Minibinder design against galectin a from Aplysina lactuca

The target is galectin a from Aplysina lactuca, or possibly one domain of it, a member of a family of sugar-binding proteins. The site consists mainly of strands, with which a 65-residue minibinder pairs through backbone hydrogen bonds.

Target sequence: DHIDLEFDVGQCIQASYTAPTAGRTSVNIVASDGTVVLHVDYRKHSGGKPSTGKPWNQILIINSKLGGSWGTEEKVHDVETTIVYNDYTGCKQDADFSIELNQKDIATYAYRTPVNTVSRVEFGNSGNDAVLRKLCVVYPAPSK

Starting binder: EKIYSLDYKKVVKELKKLPEKAKKKIGLEFEYDDDGNVIKIKLRGRVEIELDENGNITIAVEDEQ

The two are predicted to dock like this:
Amino acid sequence: DHIDLEFDVGQCIQASYTAPTAGRTSVNIVASDGTVVLHVDYRKHSGGKPSTGKPWNQILIINSKLGGSWGTEEKVHDVETTIVYNDYTGCKQDADFSIELNQKDIATYAYRTPVNTVSRVEFGNSGNDAVLRKLCVVYPAPSK
Amino acid sequence: EKIYSLDYKKVVKELKKLPEKAKKKIGLEFEYDDDGNVIKIKLRGRVEIELDENGNITIAVEDEQ
């Protein structure tokens, strides 16, 4: 009923999508039991937050959902995008994921559960009309 | 709200269409259940598995000489 894909160190998930003016876009890596091993949610506030003086609260939220429950959010503030598209890359490393947005290192995210296989990769959006351009799994060449 | 999901059944179909030379180059292996259905994909070479905005899946195998 499910097909697992081996997910080894050095393998990456990539997503390219139109940059939202509001709301959120997410990229999820999901295991066969429904565990969200990596949830990367980009949130863009549209001009409705007058008290902070930050009209573009562009934040990246990183989390995992284990046993039906979300863990503690990791937050990266002031993740600006002035471009029409966002290019996300999340790669498996020895002890963590590396997370890049628009070719910038944004964060590393320690594993909250073992990540040996992936059942599916998802892109989703809420509160906007963001359009997915591509969603990729990239397998690098084996070392020599 | 929209959700796009990389459909691994379609990925298997596209991987099976690859020339045998390409399959070998990426170390393609499948694991099967008792009914002959693929349950796991193993890859060991340069490959990009892409879902586009129309839901089409394409496989790019890097052809270095």

Every structure and binding outcome here is computed rather than measured. All replacements are in the binder, and each round is compared with the parent sequence, meaning the best design so far.

Round 1. Tyrosine 8 to threonine changes a first-helix residue lying against target Ile3, Leu5, Val118 and Ser119. The variant looks like a better binder than the parent in the prediction, and is carried forward. Thr8 hydrogen-bonds to the backbone of target Ile3 and Ser119. Its short, hydroxyl-bearing side chain probably reaches backbone groups that the long tyrosine cannot.

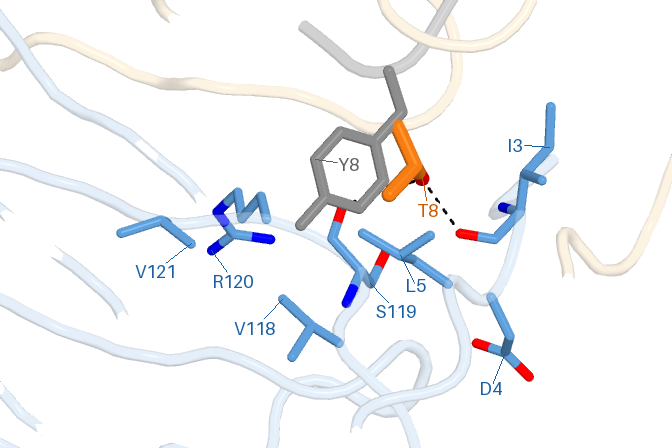
Tyrosine 8 to threonine beside target Ile3, Leu5 and Ser119, with the old side chain gray, the new one orange and target residues blue. Only one of the repeated predictions is pictured each time, with dashes for its possible hydrogen bonds; the text goes by what most predictions agree on, which may be fewer bonds.

Round 2. Glutamate 1 to phenylalanine is paired with lysine 9 to arginine. The terminal Glu1 touches target Ser126, and the helical Lys9 touches target Ile3. Introducing both is expected to leave binding about the same, so the parent stays. Phe1 only grazes the target, while Arg9 preserves the old contact, probably through its similar aliphatic stem.

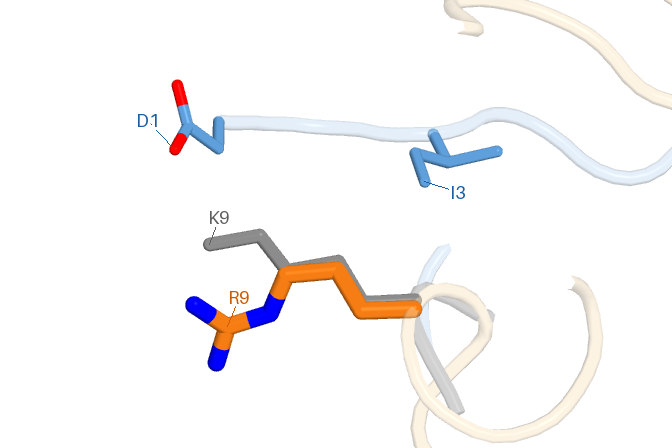
Lysine 9 to arginine near target Asp1 and Ile3.

Round 3. Isoleucine 41 to tyrosine comes with glutamate 48 to glutamine. Ile41, in the third strand, meets target Ile3 and Leu5. Glu48, in the fourth, touches target Cys136 and Val138 and forms a salt bridge with target Lys134. The swaps leave an about equally good predicted binder and are set aside. Tyr41 retains the strand pairing and hydrophobic contacts, whereas Gln48 touches only target Cys136, suggesting that the salt bridge is dispensable.

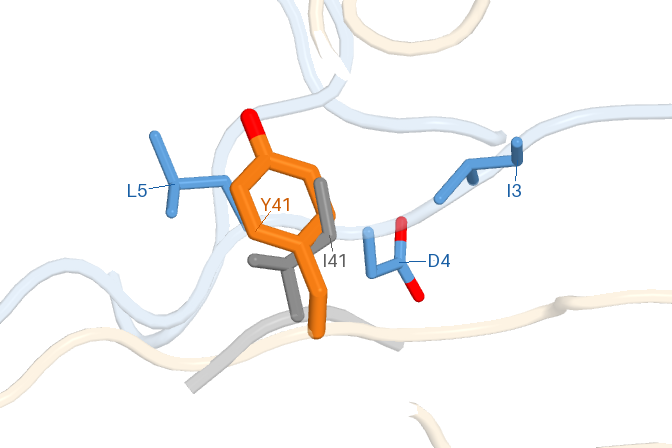
Isoleucine 41 to tyrosine beside target Ile3, Asp4 and Leu5.

Round 4. The replacements are lysine 42 to histidine and arginine 44 to valine. Lys42 rests against target Glu6, and the loop residue Arg44 brushes target Pro142. Binding is predicted to be essentially unchanged, and the parent stands. His42 hydrogen-bonds to target Glu6 and Val44 remains peripheral, so neither positive charge seems essential.

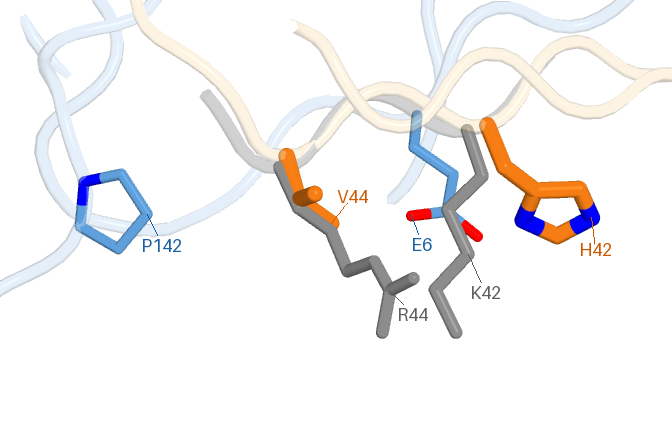
Lysine 42 to histidine and arginine 44 to valine, with target Glu6 and Pro142.

Round 5. Lysine 40 to leucine is combined with aspartate 52 to tyrosine. Lys40 lies across target Asp4 and Glu6, while Asp52, in the fourth strand, scarcely reaches target Arg133. Computed affinity increases, and this becomes the parent sequence. Leu40 keeps both neighbors, Tyr52 lies against target Lys134, and binder Glu50 gains a salt bridge to that lysine, although Thr8 loses its backbone bond to target Ser119. Added nonpolar contact may help, but the two replacements cannot be credited separately.

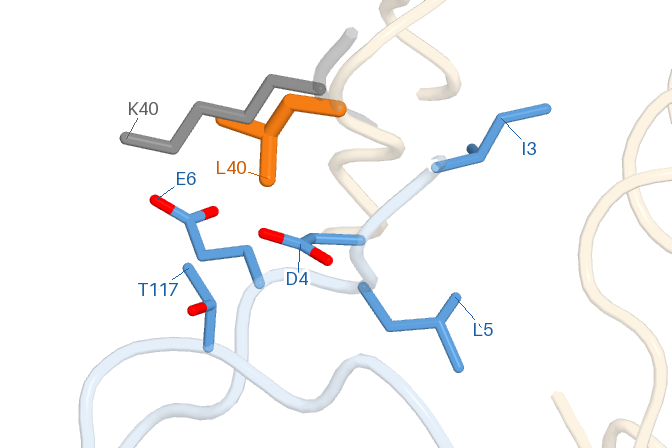
Lysine 40 to leucine beside target Asp4 and Glu6.

Round 6. Isoleucine 39 to lysine accompanies glutamate 48 to methionine. Ile39 pairs its backbone with target Asp4, and Glu48 now touches only target Val138. The pair makes predicted binding no different and is not kept. Lys39 preserves the pairing, which needs no particular side chain, and Met48 adds contact with target Cys136 to no evident benefit.

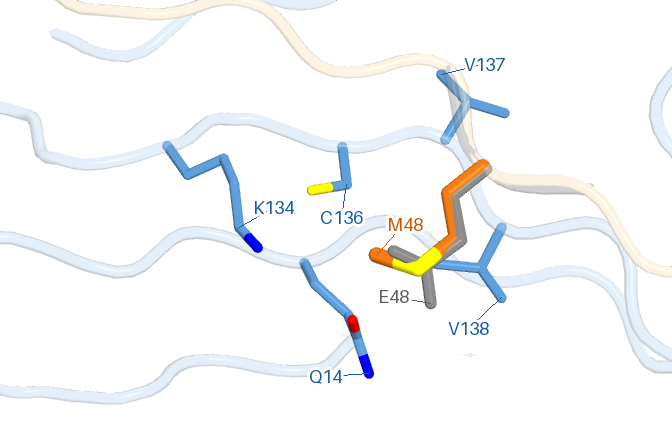
Glutamate 48 to methionine near target Cys136 and Val138.

Round 7. Isoleucine 3 to leucine, in the first strand, is made with glutamate 48 to asparagine. The old residues touch target Glu122 and Val138, respectively. The modelled variant looks neither better nor worse than the parent, which stays. Both contacts survive, suggesting that neither depends on an exact side-chain shape.

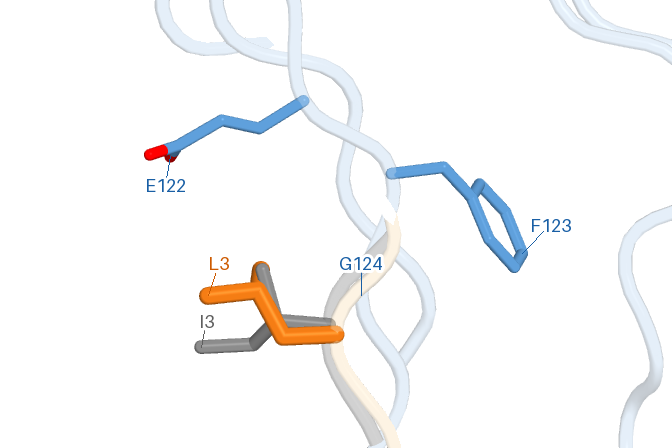
Isoleucine 3 to leucine beside target Glu122 and Phe123.

Round 8. Leucine 43 to valine joins glutamate 50 to glutamine. The loop residue Leu43 meets target Tyr139, while Glu50 touches target Cys136 and forms its salt bridge with target Lys134. These replacements are expected to leave binding intact and are not carried forward. Val43 still reaches the tyrosine, and Gln50 keeps both neighbors without the salt bridge, so that charge pair probably contributes little.

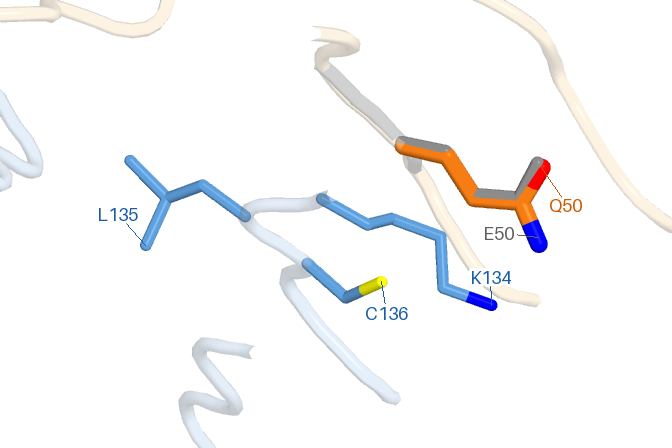
Glutamate 50 to glutamine beside target Lys134 and Cys136.

Round 9. Isoleucine 39 to threonine is tested with leucine 51 to alanine. Ile39 pairs with target Asp4, and Leu51, in the fourth strand, meets target Leu135 through both backbone and side chain. The swaps leave a weaker predicted binder and are dropped. Both backbone pairings persist, but Ala51 loses the side-chain contact, and binder Ile49 and Glu53 lose touch with target Leu5 and Val131. Since position 39 tolerates lysine, the shortened side chain at 51 is the likelier cause.

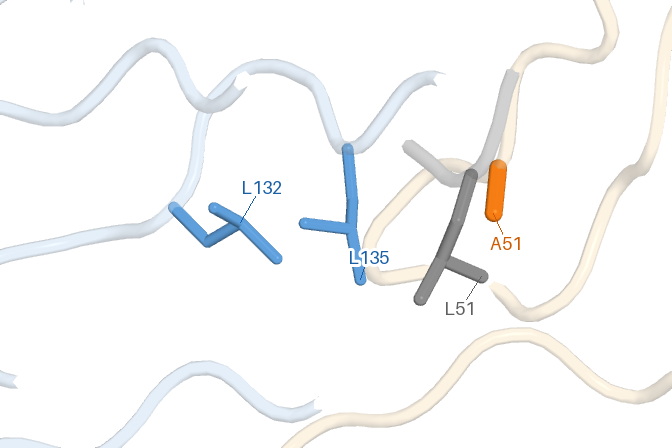
Leucine 51 to alanine near target Leu132 and Leu135.

Round 10. The replacements are threonine 8 to phenylalanine and isoleucine 41 to leucine. Both old residues touch target Ile3 and Leu5, and Thr8 also hydrogen-bonds to that isoleucine's backbone. Binding is predicted to hold about level, so the parent remains. Phe8 gives up the hydrogen bond but reaches target Val118 and Ser119, while Leu41 loses contact with target Ile3. Broader packing may offset these losses.

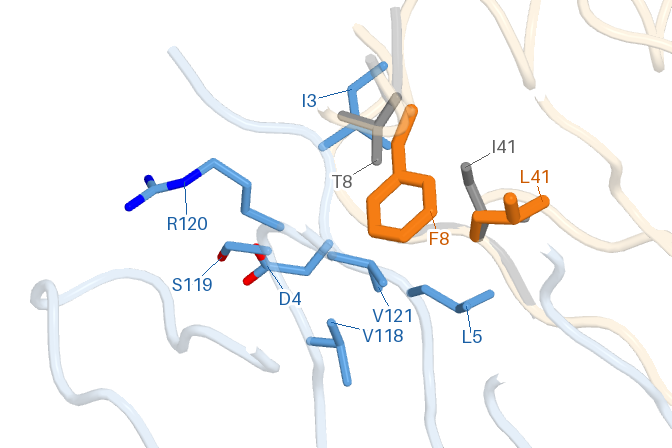
Threonine 8 to phenylalanine and isoleucine 41 to leucine, with target Ile3, Leu5, Val118 and Ser119.

Round 11. Valine 38 to isoleucine is paired with lysine 42 to arginine. Val38, in a loop, skims target His2 and Ile3, and Lys42 touches target Glu6. Computed affinity roughly matches the parent's, and neither replacement is kept. Ile38 sits more closely against target Ile3, and Arg42 forms a salt bridge with target Glu6. The new contacts do not explain the lack of improvement.

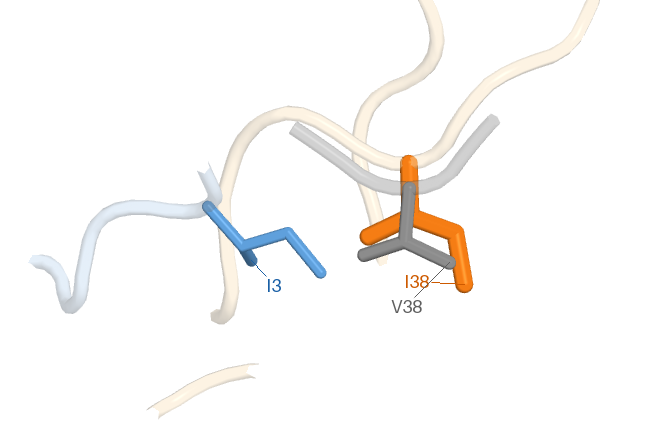
Valine 38 to isoleucine beside target Ile3.

Round 12. Threonine 8 to tyrosine and leucine 40 to lysine restore two starting residues. Thr8 contacts target Ile3 and Leu5, and Leu40 spans target Asp4 and Glu6. The pair makes predicted binding much weaker and is discarded. Tyr8 touches more of the target but loses the hydrogen bond, Lys40 no longer reaches target Glu6, and binder Glu50 loses its salt bridge. Bulk at position 8 is an incomplete explanation, given the phenylalanine variant. The tyrosine hydroxyl may fit poorly, or losing Leu40 may contribute.

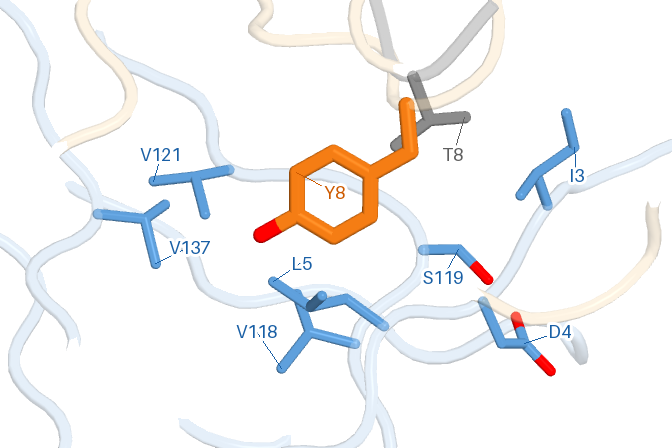
Threonine 8 to tyrosine among target Ile3, Leu5, Val118, Ser119 and Val137.

Round 13. Lysine 9 to glutamine comes with lysine 42 to arginine. The lysines touch target Ile3 and Glu6, respectively. The variant looks comparable to the parent in the model and is set aside. Gln9 maintains its contact, apparently needing no charge, and Arg42 again forms a salt bridge without a discernible gain.

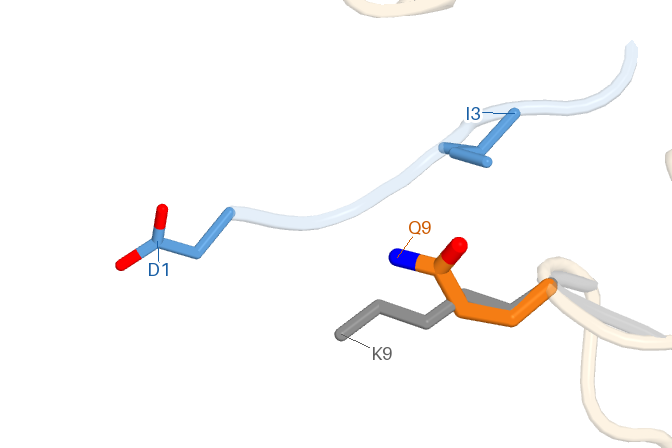
Lysine 9 to glutamine near target Asp1 and Ile3.

Round 14. Glutamate 64 to leucine alters a residue near the binder's C-terminus that has no consistent target contact. Introducing it is expected to leave binding as it is, and the parent stays. Leu64 also makes no lasting contact, which probably explains the result, although binder Thr8 regains a hydrogen bond to target Ser119.

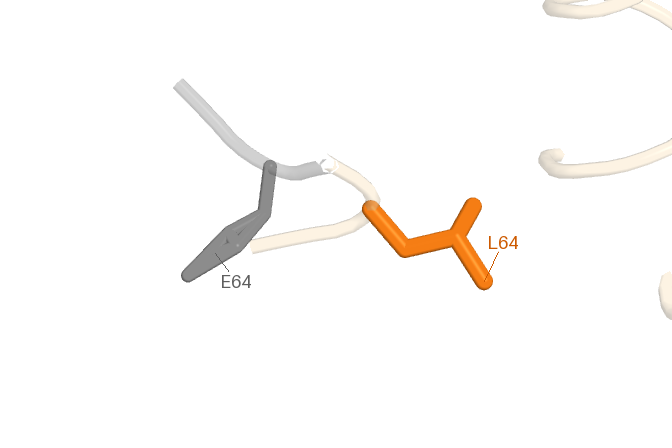
Glutamate 64 to leucine, with no target residue close enough to show.

Round 15. Isoleucine 3 to leucine is combined with leucine 51 to serine. The old side chains meet target Glu122 and Leu135, respectively. The swaps yield a weaker predicted binder and are not kept. Leu3 preserves its contact, while Ser51 retains only the backbone pairing. Because Leu3 is tolerated in round 7, the result again points to lost hydrophobic contact at position 51.

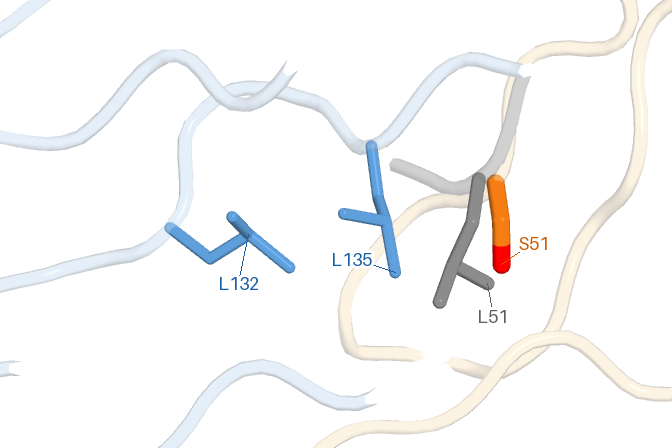
Leucine 51 to serine near target Leu132 and Leu135.

Round 16. Leucine 6 to valine accompanies isoleucine 49 to leucine. Leu6, just after the first strand, pairs with target Val121. Ile49, in the fourth strand, pairs with target Val137 and touches target Leu5. The replacements are predicted to weaken binding greatly, so the parent stands. Both new side chains touch target Leu135, and the backbone of Leu49 now pairs with that residue instead of target Val137. This suggests a shift in strand register, which either replacement could cause.

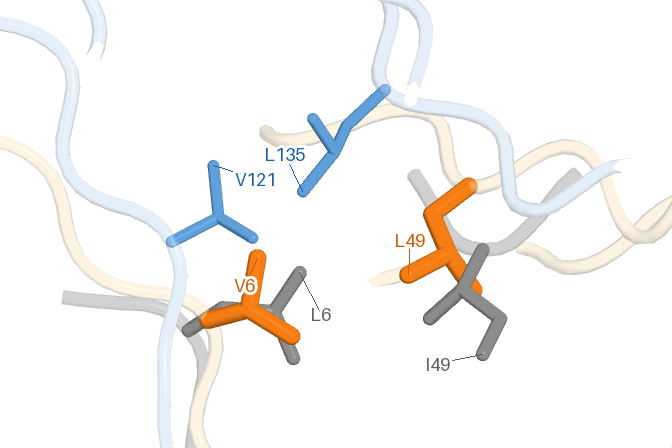
Isoleucine 49 to leucine and leucine 6 to valine near target Val121 and Leu135, with the old binder laid onto the new pose.

Round 17. Leucine 43 to isoleucine is made with glutamate 48 to threonine. The old residues touch target Tyr139 and Val138, respectively. Computed affinity increases, and both replacements are carried forward. Ile43 keeps the tyrosine contact, Thr48 moves to target Cys136, and binder Ile49 loses contact with target Leu5. These contacts do not clearly explain the gain. Threonine's preference for strands may help, but neither replacement is tested alone.

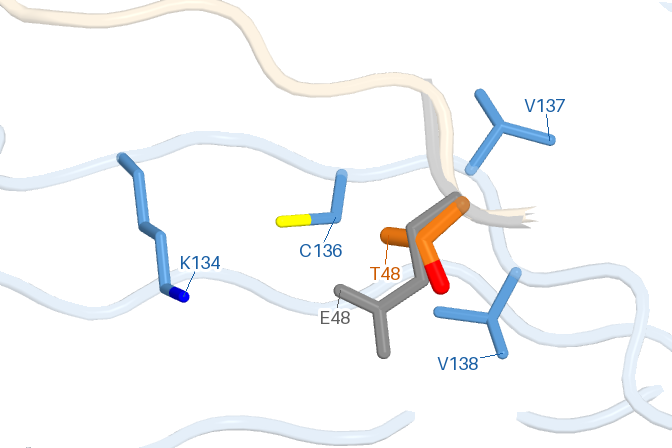
Glutamate 48 to threonine near target Cys136 and Val138.

The best design overall comes from round 17 and carries Thr8, Leu40, Ile43, Thr48 and Tyr52. It is predicted to bind far better than the starting design, with a confidently modelled interface.

Final binder: EKIYSLDTKKVVKELKKLPEKAKKKIGLEFEYDDDGNVILIKIRGRVTIELYENGNITIAVEDEQ

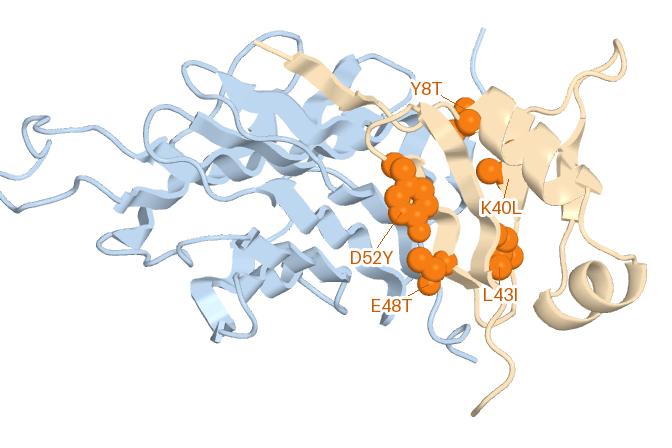
The final complex, with the target pale blue, the binder pale orange and side chains that differ from the start as orange spheres.

The predictions favor a binder that keeps three stretches of backbone pairing in register. Binder residues 2, 4 and 6 pair with target Asn125, Phe123 and Val121, residues 39 and 41 with target Asp4 and Glu6, and residues 47, 49 and 51 with target Tyr139, Val137 and Leu135.

Among binder side chains, they favor leucine at 51 against target Leu135, retention of Leu6 and Ile49, and threonine at 8 within reach of the target backbone. Leu40 with Tyr52, and Ile43 with Thr48, are favored as pairs. Position 41 accepts several large hydrophobic residues beside target Leu5. Positions 9, 39 and 42 appear tolerant, and salt bridges to target Glu6 or Lys134 seem to add little.

The predictions argue against small residues at binder position 51, against combining Val6 with Leu49, and against returning to Tyr8, especially together with Lys40.